User: The target is a YbaB/EbfC family nucleoid-associated protein from unclassified Spirochaetota.

Target sequence: MKMNPLDLLKNLNIEELKKKSDEMVSRLKEITVTGEAGSGFVKVTINGEFTIISIEYEDNDFIRNDIPTFRDLIILAQNDAVAKMRQEIQRKFSTNLIPGLF

Starting minibinder: PSPAEAIYQFFIEELEDLIGRPPEKITEVEFLSTVYNIMLAMVRAGKLNEEGLKIIIDALEKYKDLPTKEQAEKILPLLKEVYDNN

A model of the two together, with the target as the first chain:
Amino acid sequence: MKMNPLDLLKNLNIEELKKKSDEMVSRLKEITVTGEAGSGFVKVTINGEFTIISIEYEDNDFIRNDIPTFRDLIILAQNDAVAKMRQEIQRKFSTNLIPGLF
Amino acid sequence: PSPAEAIYQFFIEELEDLIGRPPEKITEVEFLSTVYNIMLAMVRAGKLNEEGLKIIIDALEKYKDLPTKEQAEKILPLLKEVYDNN
Repeated sequence: MKMNPLDLLKNLNIEELKKKSDEMVSRLKEITVTGEAGSGFVKVTINGEFTIISIEYEDNDFIRNDIPTFRDLIILAQNDAVAKMRQEIQRKFSTNLIPGLF
Repeated sequence: PSPAEAIYQFFIEELEDLIGRPPEKITEVEFLSTVYNIMLAMVRAGKLNEEGLKIIIDALEKYKDLPTKEQAEKILPLLKEVYDNN
């Protein structure tokens, strides 16, 4: 008979939870997605901790001559990256169970 | 927000999304995984201790059957309280 998940939680201690939390962070840091705006003129790459890794853009006259639009495109690309990352984390962590639950 | 806060908020929002589903669309695996991910995010932030863990475990013991919207709504405030008070 398999142990019920709540019994397994009771057997965990803080040190084991810290180890599992570190593993979660390591997995999240390995996940990256790239959001885009302006038909690909601006690209923002983030990781699973929602930390910006890079901002890339096409260096052309449009970007050089319209700073407010460039700023807005960065914001839109970041928002696109976050939406993609939420989907990716949801897919990867929807079955993250306590060890030994099998 | 810090990376730890961002991850905590993400999983809290996932739990809120779960409780907005019809009960037959909520699986025990999804519910418990989301609660577990919230706990791990709390530990990352330095927000979960033995007292908080006991509160979370006691709440989960009351809802060990297949989760429903009513059960999830009872758990959510307890998780937020543990995070806010640690």

All structures and binding outcomes here come from prediction, not measurement.

The first step is A6M+Y36P. Binder A6 grazes target E49 and F50, while Y36 rests on target N96, L97 and I98. What happens?

Reply: The modelled interface deteriorates, so the starting design remains the template. M6 packs against target F50 and P36 against L9, but binder N37 loses its hydrogen bonds to target F93 and N96. Proline may disturb the second helix.

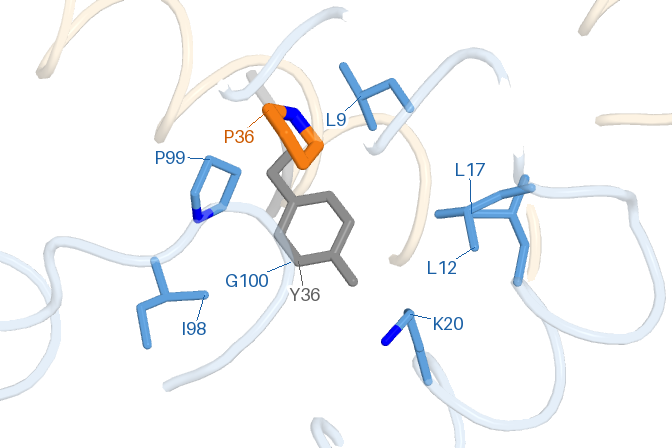
Y36P near target L9 and I98, with the old side chain gray, the new one orange and target residues blue. Each close-up shows one of several predicted models, with close polar atoms joined by dashes; the text counts only contacts that most of the models share.

User: What about P3I+L32R+E50S? These binder positions contact target E49, P5 and I14, respectively.

Reply: It underperforms badly in silico. I3 adds target V25, R32 adds F102, and S50 scarcely reaches I14. Binder F10 and F11 lose target F50 and I89, so poorer hydrophobic packing may contribute.

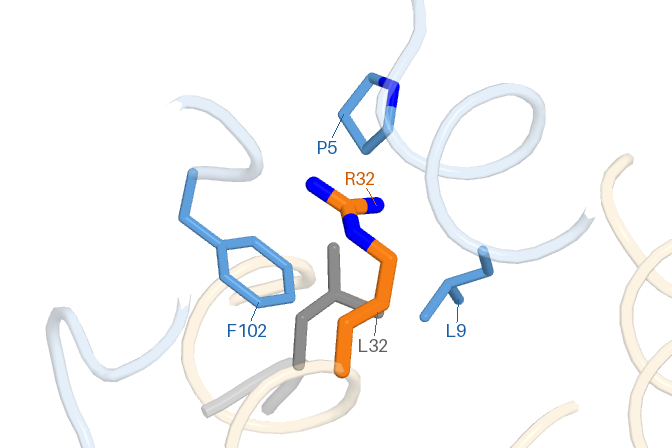
L32R with target P5, L9 and F102.

User: Next is L32V+R44S. Binder L32 touches target P5; R44 packs on target V25, lies near the like-charged K29 and hydrogen-bonds to S21 through its backbone.

Reply: The modelled interface holds level, and the template stays. V32 meets target P5, L6, L9 and I98, a nonpolar patch that suits valine. S44 keeps the backbone bond, suggesting that arginine is dispensable here.

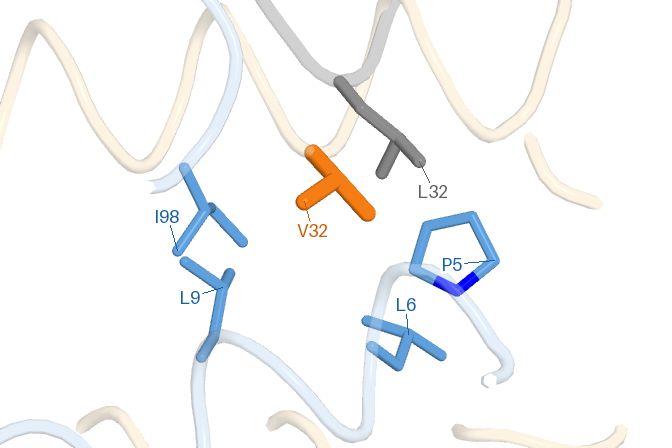
L32V with target P5, L6, L9 and I98.

User: And I7M+E28T+L40R? Binder I7 contacts target L28 and E49, and E28 brushes target P5. L40 lies against target K20, S21 and M24, with a backbone bond to S21.

Reply: This underperforms in silico. M7 trades target E49 for M24, T28 has no stable contact, and R40 adds a hydrogen bond to K20's backbone. Binder Y36 and N37 lose target N96, which may outweigh that gain.

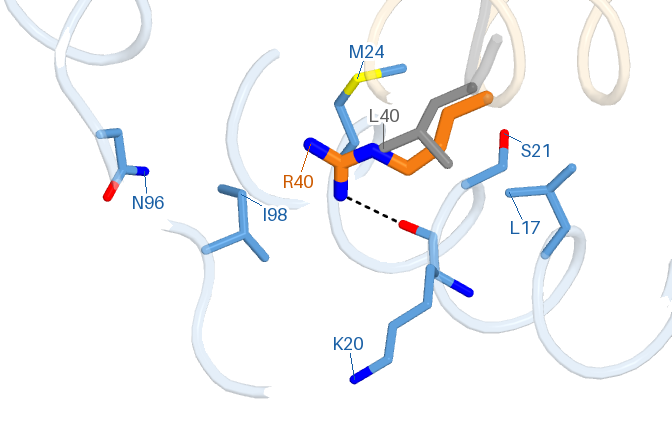
L40R with target K20, S21, M24 and N96.

User: How does S33E+E61S fare? Binder S33 hydrogen-bonds to target S94's backbone and touches T95; E61 packs on target L6 and forms a salt bridge with K10.

Reply: The modelled interface deteriorates sharply. E33 bonds to target L97's backbone instead, S61 loses contact, and binder N37 releases target F93's backbone. Either substitution could be responsible. Glutamate's side chain cannot donate hydrogen bonds to backbone carbonyls, which may limit it beside this stretch.

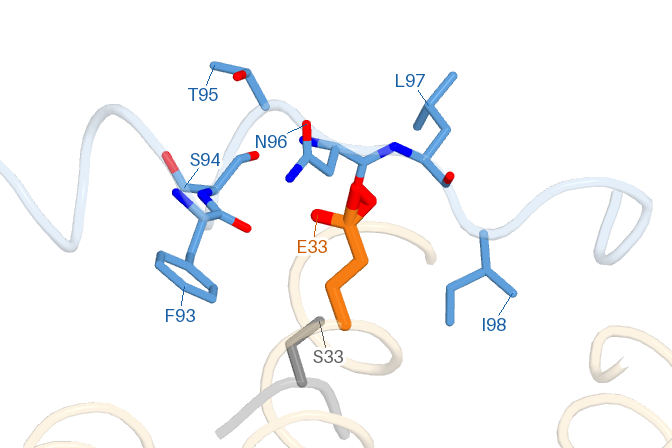
S33E beside target F93 through I98.

User: Take E13Q+E14R+E50K. Binder E13 forms a salt bridge with target R86, E14 hydrogen-bonds to target Q90, and E50 touches target I14.

Reply: In silico it underperforms severely, with no reliable binding pose. Removing acids and adding positive charge near target R86 is plausibly unfavorable, but the substitutions cannot be separated.

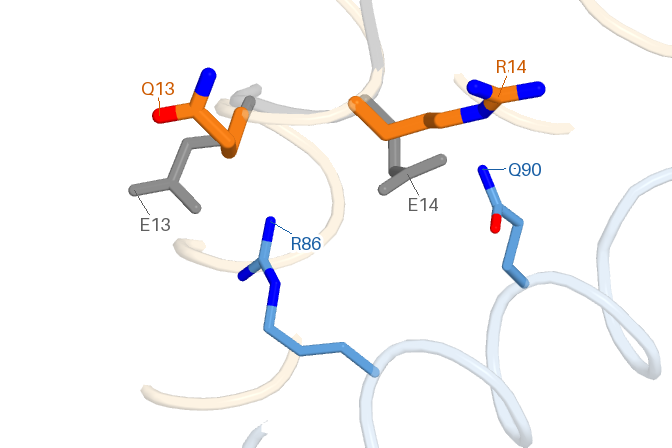
E14R and E13Q laid onto the template's pose, with target R86 and Q90.

User: What of Y36F+L60I? Binder Y36 lies along target N96 to I98, and L60 touches target L6.

Reply: The modelled interface is essentially unchanged, so neither is kept. F36 contacts target L9, L12, L17 and K20, while I60 retains L6. The ring apparently finds alternative, mostly nonpolar packing without its hydroxyl.

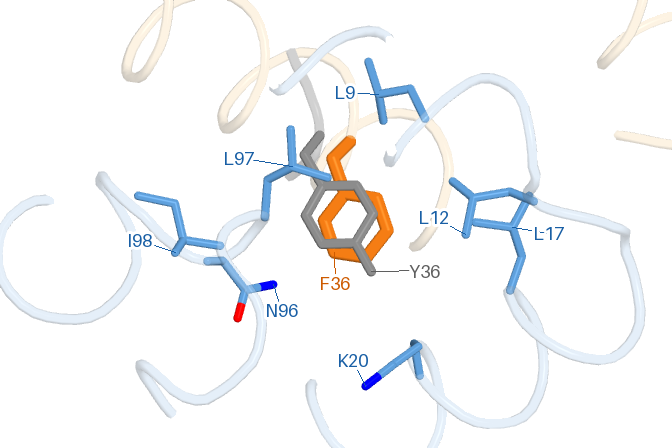
Y36F with target L9, L12, L17, K20 and N96 through I98.

User: Now P3H+L53W, where binder P3 rests on target E49 and L53 on target L17?

Reply: The pair underperforms in silico. H3 hydrogen-bonds to target T51 and E49's backbone, but W53 finds no lasting contact. The pose moves, separating binder L32 from target P5 and binder I57 from target L9. Tryptophan may be too bulky here.

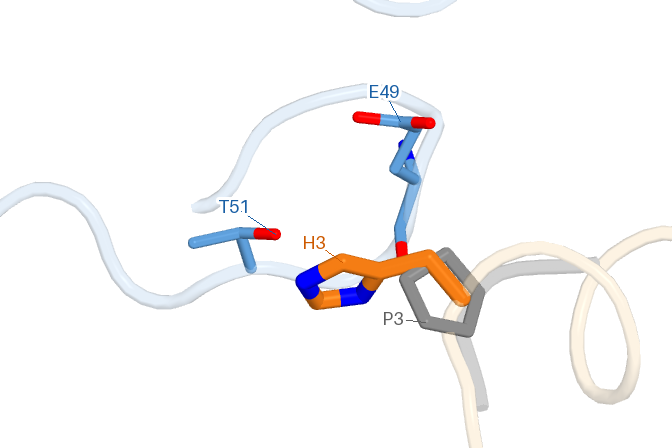
P3H with target E49 and T51.

User: Consider Y36L+M39Y+A41E. Binder Y36 covers target N96 to I98, M39 touches target L17, and A41 only skims target M24.

Reply: A large deterioration of the modelled interface follows. Y39 retains target L17, but neither L36 nor E41 holds a contact. The binder shifts, and its P3 and I7 leave target E49, suggesting that changes in the central helix unsettle the wider fit.

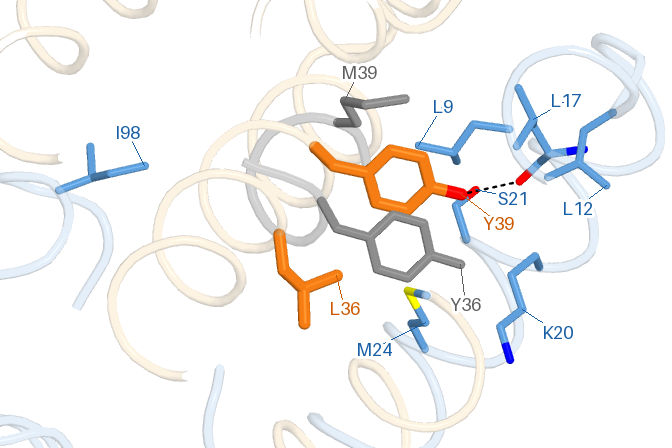
Y36L and M39Y with target L9, L17, K20 and I98.

User: What about E13W+L32E+L40H? Binder E13 pairs with target R86, L32 touches target P5, and L40 sits on target K20, S21 and M24.

Reply: It underperforms heavily in silico, and no dependable pose emerges. Losing a salt-bridge partner while making two nonpolar positions polar could be too much together.

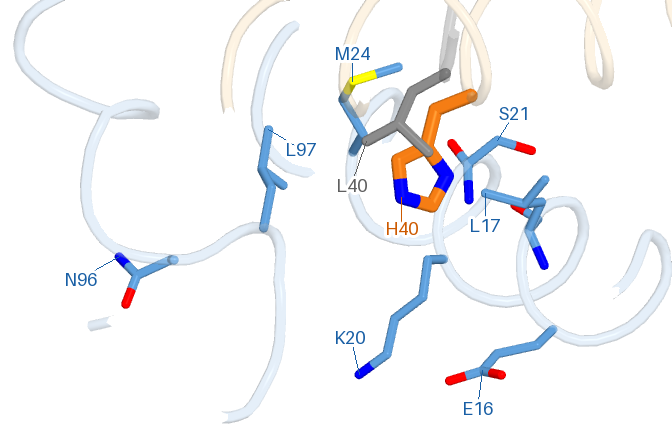
L40H with target L17, K20, S21 and M24.

User: And A6N+Y36D? Binder A6 barely reaches target E49 and F50, while Y36 packs along target N96 to I98.

Reply: The modelled interface deteriorates greatly. N6 touches target F50, and D36 packs on I98 and bonds to its backbone. Binder N37 loses target N96, and E61 its packing on target K10. A short carboxylate may poorly replace the ring's broad surface.

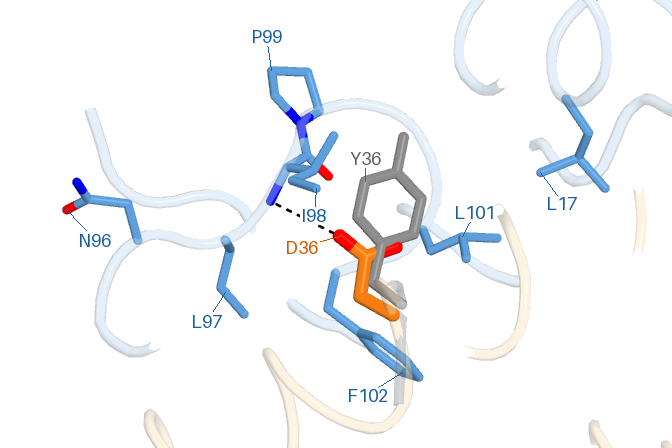
Y36D with target L17 and N96 through P99.

User: Next, S33N+N37D+E61D. Binder S33 bonds to target S94's backbone, N37 to target N96 and F93's backbone, and E61 pairs with target K10.

Reply: In silico it matches the template, which stays. N33 and D37 only graze the region around target N96, while D61 preserves the salt bridge. New packing of binder A6 on target F50 and F11 on target M24 may offset the missing hydrogen bonds.

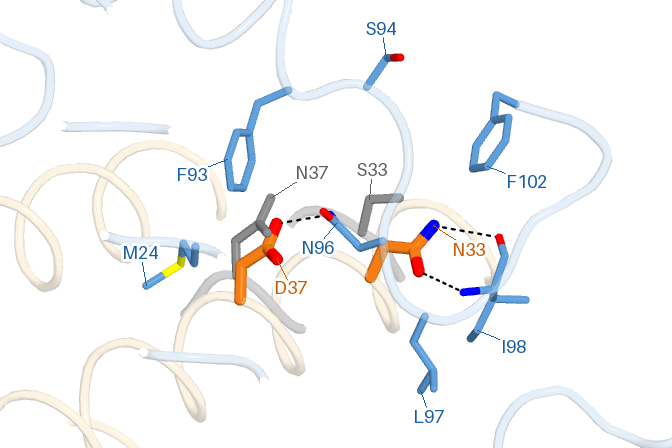
S33N and N37D with target F93, S94, N96 and L97.

User: How about P3Y+A6S+S33N? Binder P3 touches target E49, A6 skims target E49 and F50, and S33 engages target S94 and T95.

Reply: This underperforms by a wide margin in silico, leaving the pose uncertain. Since N33 is tolerated in the previous step, the changes at 3 and 6 are likelier suspects, though no contacts confirm that.

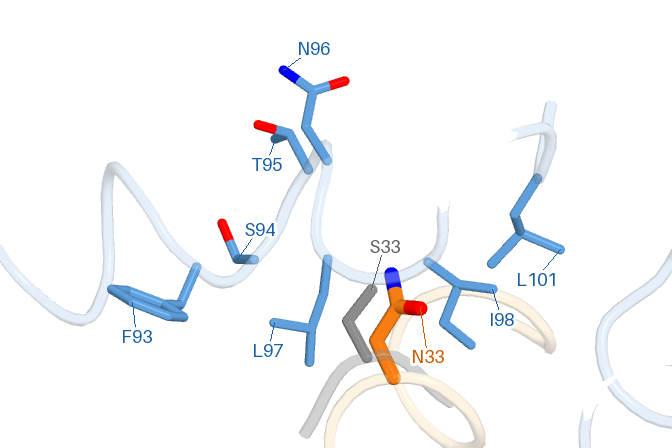
S33N with target F93 through I98.

User: What does L32F+Y36E do? Binder L32 meets target P5, and Y36 meets target N96 to I98.

Reply: The modelled interface stays about even, and the template is retained. F32 covers target P5, L6 and L9; E36 touches L9 and G100. Binder N37 loses its hydrogen bonds, but F32's wider packing may compensate. Position 36 evidently need not always be aromatic.

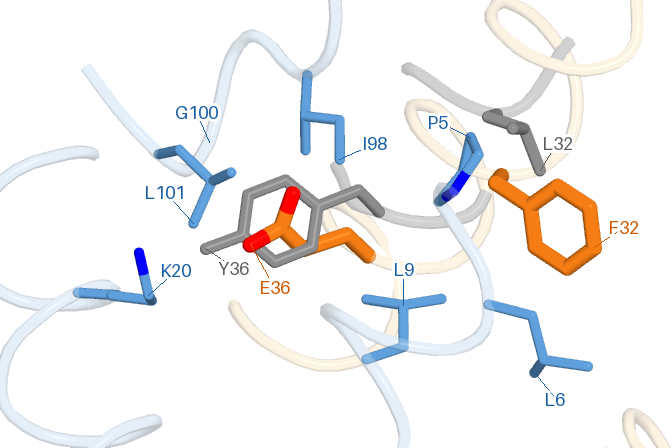
Y36E and L32F with target P5, L6, L9 and G100.

User: Then M39F+L60I+E61T? Binder M39 contacts target L17, L60 contacts target L6, and E61 contacts target L6 and K10, pairing with K10's charge.

Reply: It draws level in silico and is not adopted. F39 adds target L12, I60 keeps L6, and T61 touches K10 without a salt bridge. That charge pair seems expendable here, perhaps because F39 adds nonpolar contact.

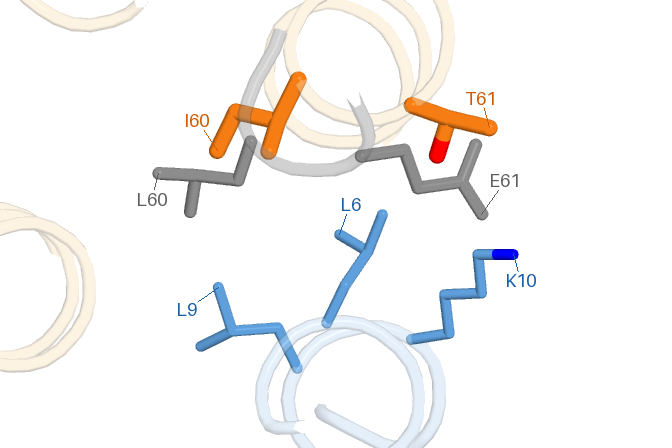
E61T and L60I with target L6, L9 and K10.

User: What about A6R+V29E+S33N? Binder A6 grazes target E49 and F50, V29 packs on target L97, and S33 bonds to target S94's backbone and touches T95.

Reply: The modelled interface improves, making this the new template. R6 packs on target F50 and hydrogen-bonds to T51 and E49's backbone. N33 bonds to the backbones of target F93, S94, N96 and L97, while E29 merely brushes P5. Arginine's reach and asparagine's ability to donate and accept hydrogen bonds probably suit these exposed backbones. N33 brings no gain in its earlier combinations, however, so it cannot take sole credit.

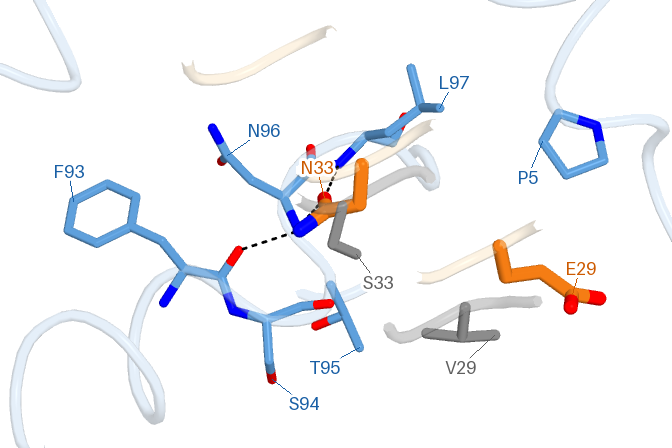
S33N and V29E with target P5 and F93 through L97.

User: From that template, L40D+A41I? Binder L40 packs against target L17, K20, S21 and M24, and A41 skims M24.

Reply: The modelled interface deteriorates drastically, with no trustworthy pose. Aspartate probably fits poorly between target L17 and M24, and isoleucine may crowd the neighboring space.

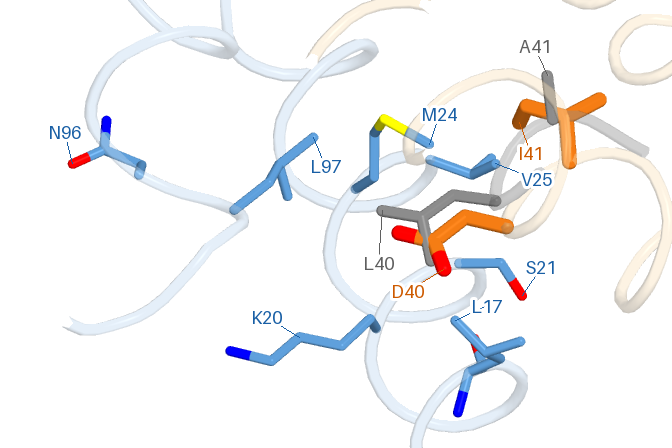
L40D and A41I with target L17, K20, S21 and M24.

User: And I7Y+A41L+E61L? Binder I7 contacts target L28 and E49, A41 grazes target M24, and E61 pairs with target K10.

Reply: The variant strongly underperforms in silico. Y7 packs on target V25, L28 and G48, bonding to G48's backbone; L41 meets M24, and L61 disengages. The pose shifts, costing binder R6 its bond to target T51 and F10 its packing on target F50. Added bulk may displace the first helix.

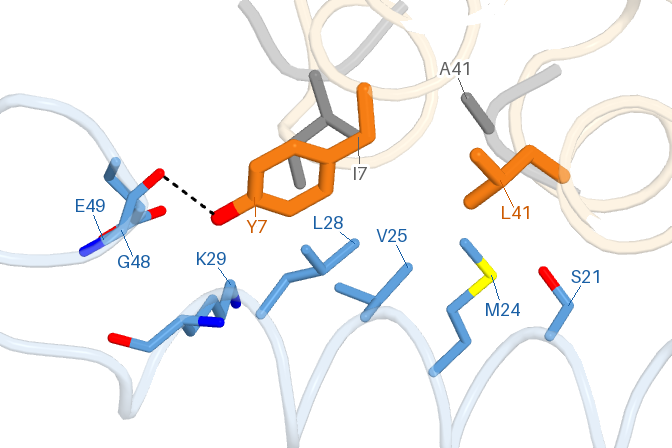
I7Y and A41L with target M24, V25, L28 and G48.

User: What about I7V+E29R? Binder I7 rests on target L28 and E49, while E29 hardly touches target P5.

Reply: It outperforms the template in silico and replaces it. V7 keeps both contacts, and R29 packs on target L101. Binder V43 and R44 engage target S21, though binder L48 loses target I14. The smaller valine may let the helices settle while arginine reaches farther, but neither effect is isolated.

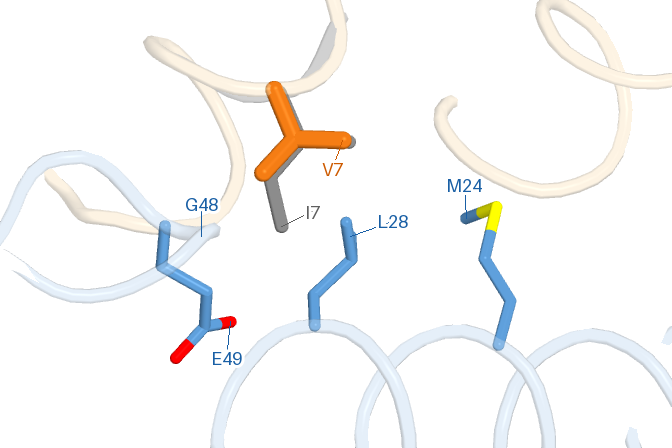
I7V with target M24, L28, G48 and E49.

User: Which design is best overall, and what does this target want?

Reply: The best carries A6R+I7V+V29R+S33N and far outperforms the start in silico, with a confidently predicted interface.

Final sequence: PSPAERVYQFFIEELEDLIGRPPEKITEREFLNTVYNIMLAMVRAGKLNEEGLKIIIDALEKYKDLPTKEQAEKILPLLKEVYDNN

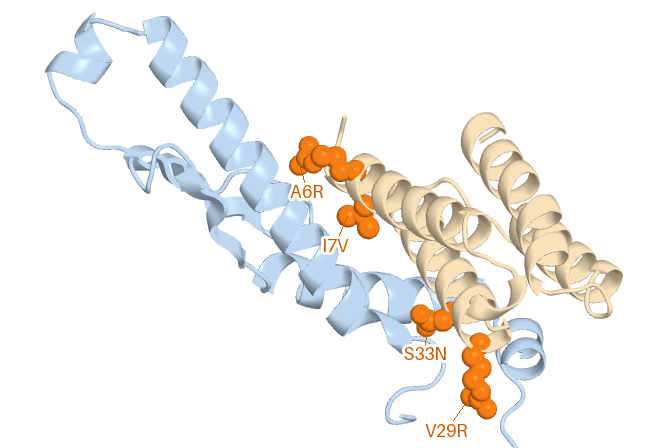
The final complex, with the target pale blue, the binder pale orange and side chains that differ from the start as orange spheres.

The predictions favor nonpolar packing edged by hydrogen bonds. On the first helix, that means a compact hydrophobic residue at 7 against target L28, with F10 and F11 covering target F50, I89 and F93. Binder R6 reaches target E49 and T51, while the acids E13, E14 and D17 face target R86.

On the second helix, they favor the amides N33 and N37 along target F93 to L97, R29 against target L101, a hydrophobic residue at 32 over target P5, L6 and L9, and leucine at 40 against target L17 and M24. Position 36 accepts tyrosine or phenylalanine, and glutamate alongside F32. On the third helix, L53, I57 and L60 cover target L17, L9 and L6, with aspartate or threonine tolerated in place of E61 beside target K10.

The computed results argue against replacing binder P3 or E13, enlarging 7, 41 or 53, putting charge at 32, making 40 polar, or placing proline, leucine or aspartate at 36. Each of these appears only alongside other substitutions, so the warnings remain inferences.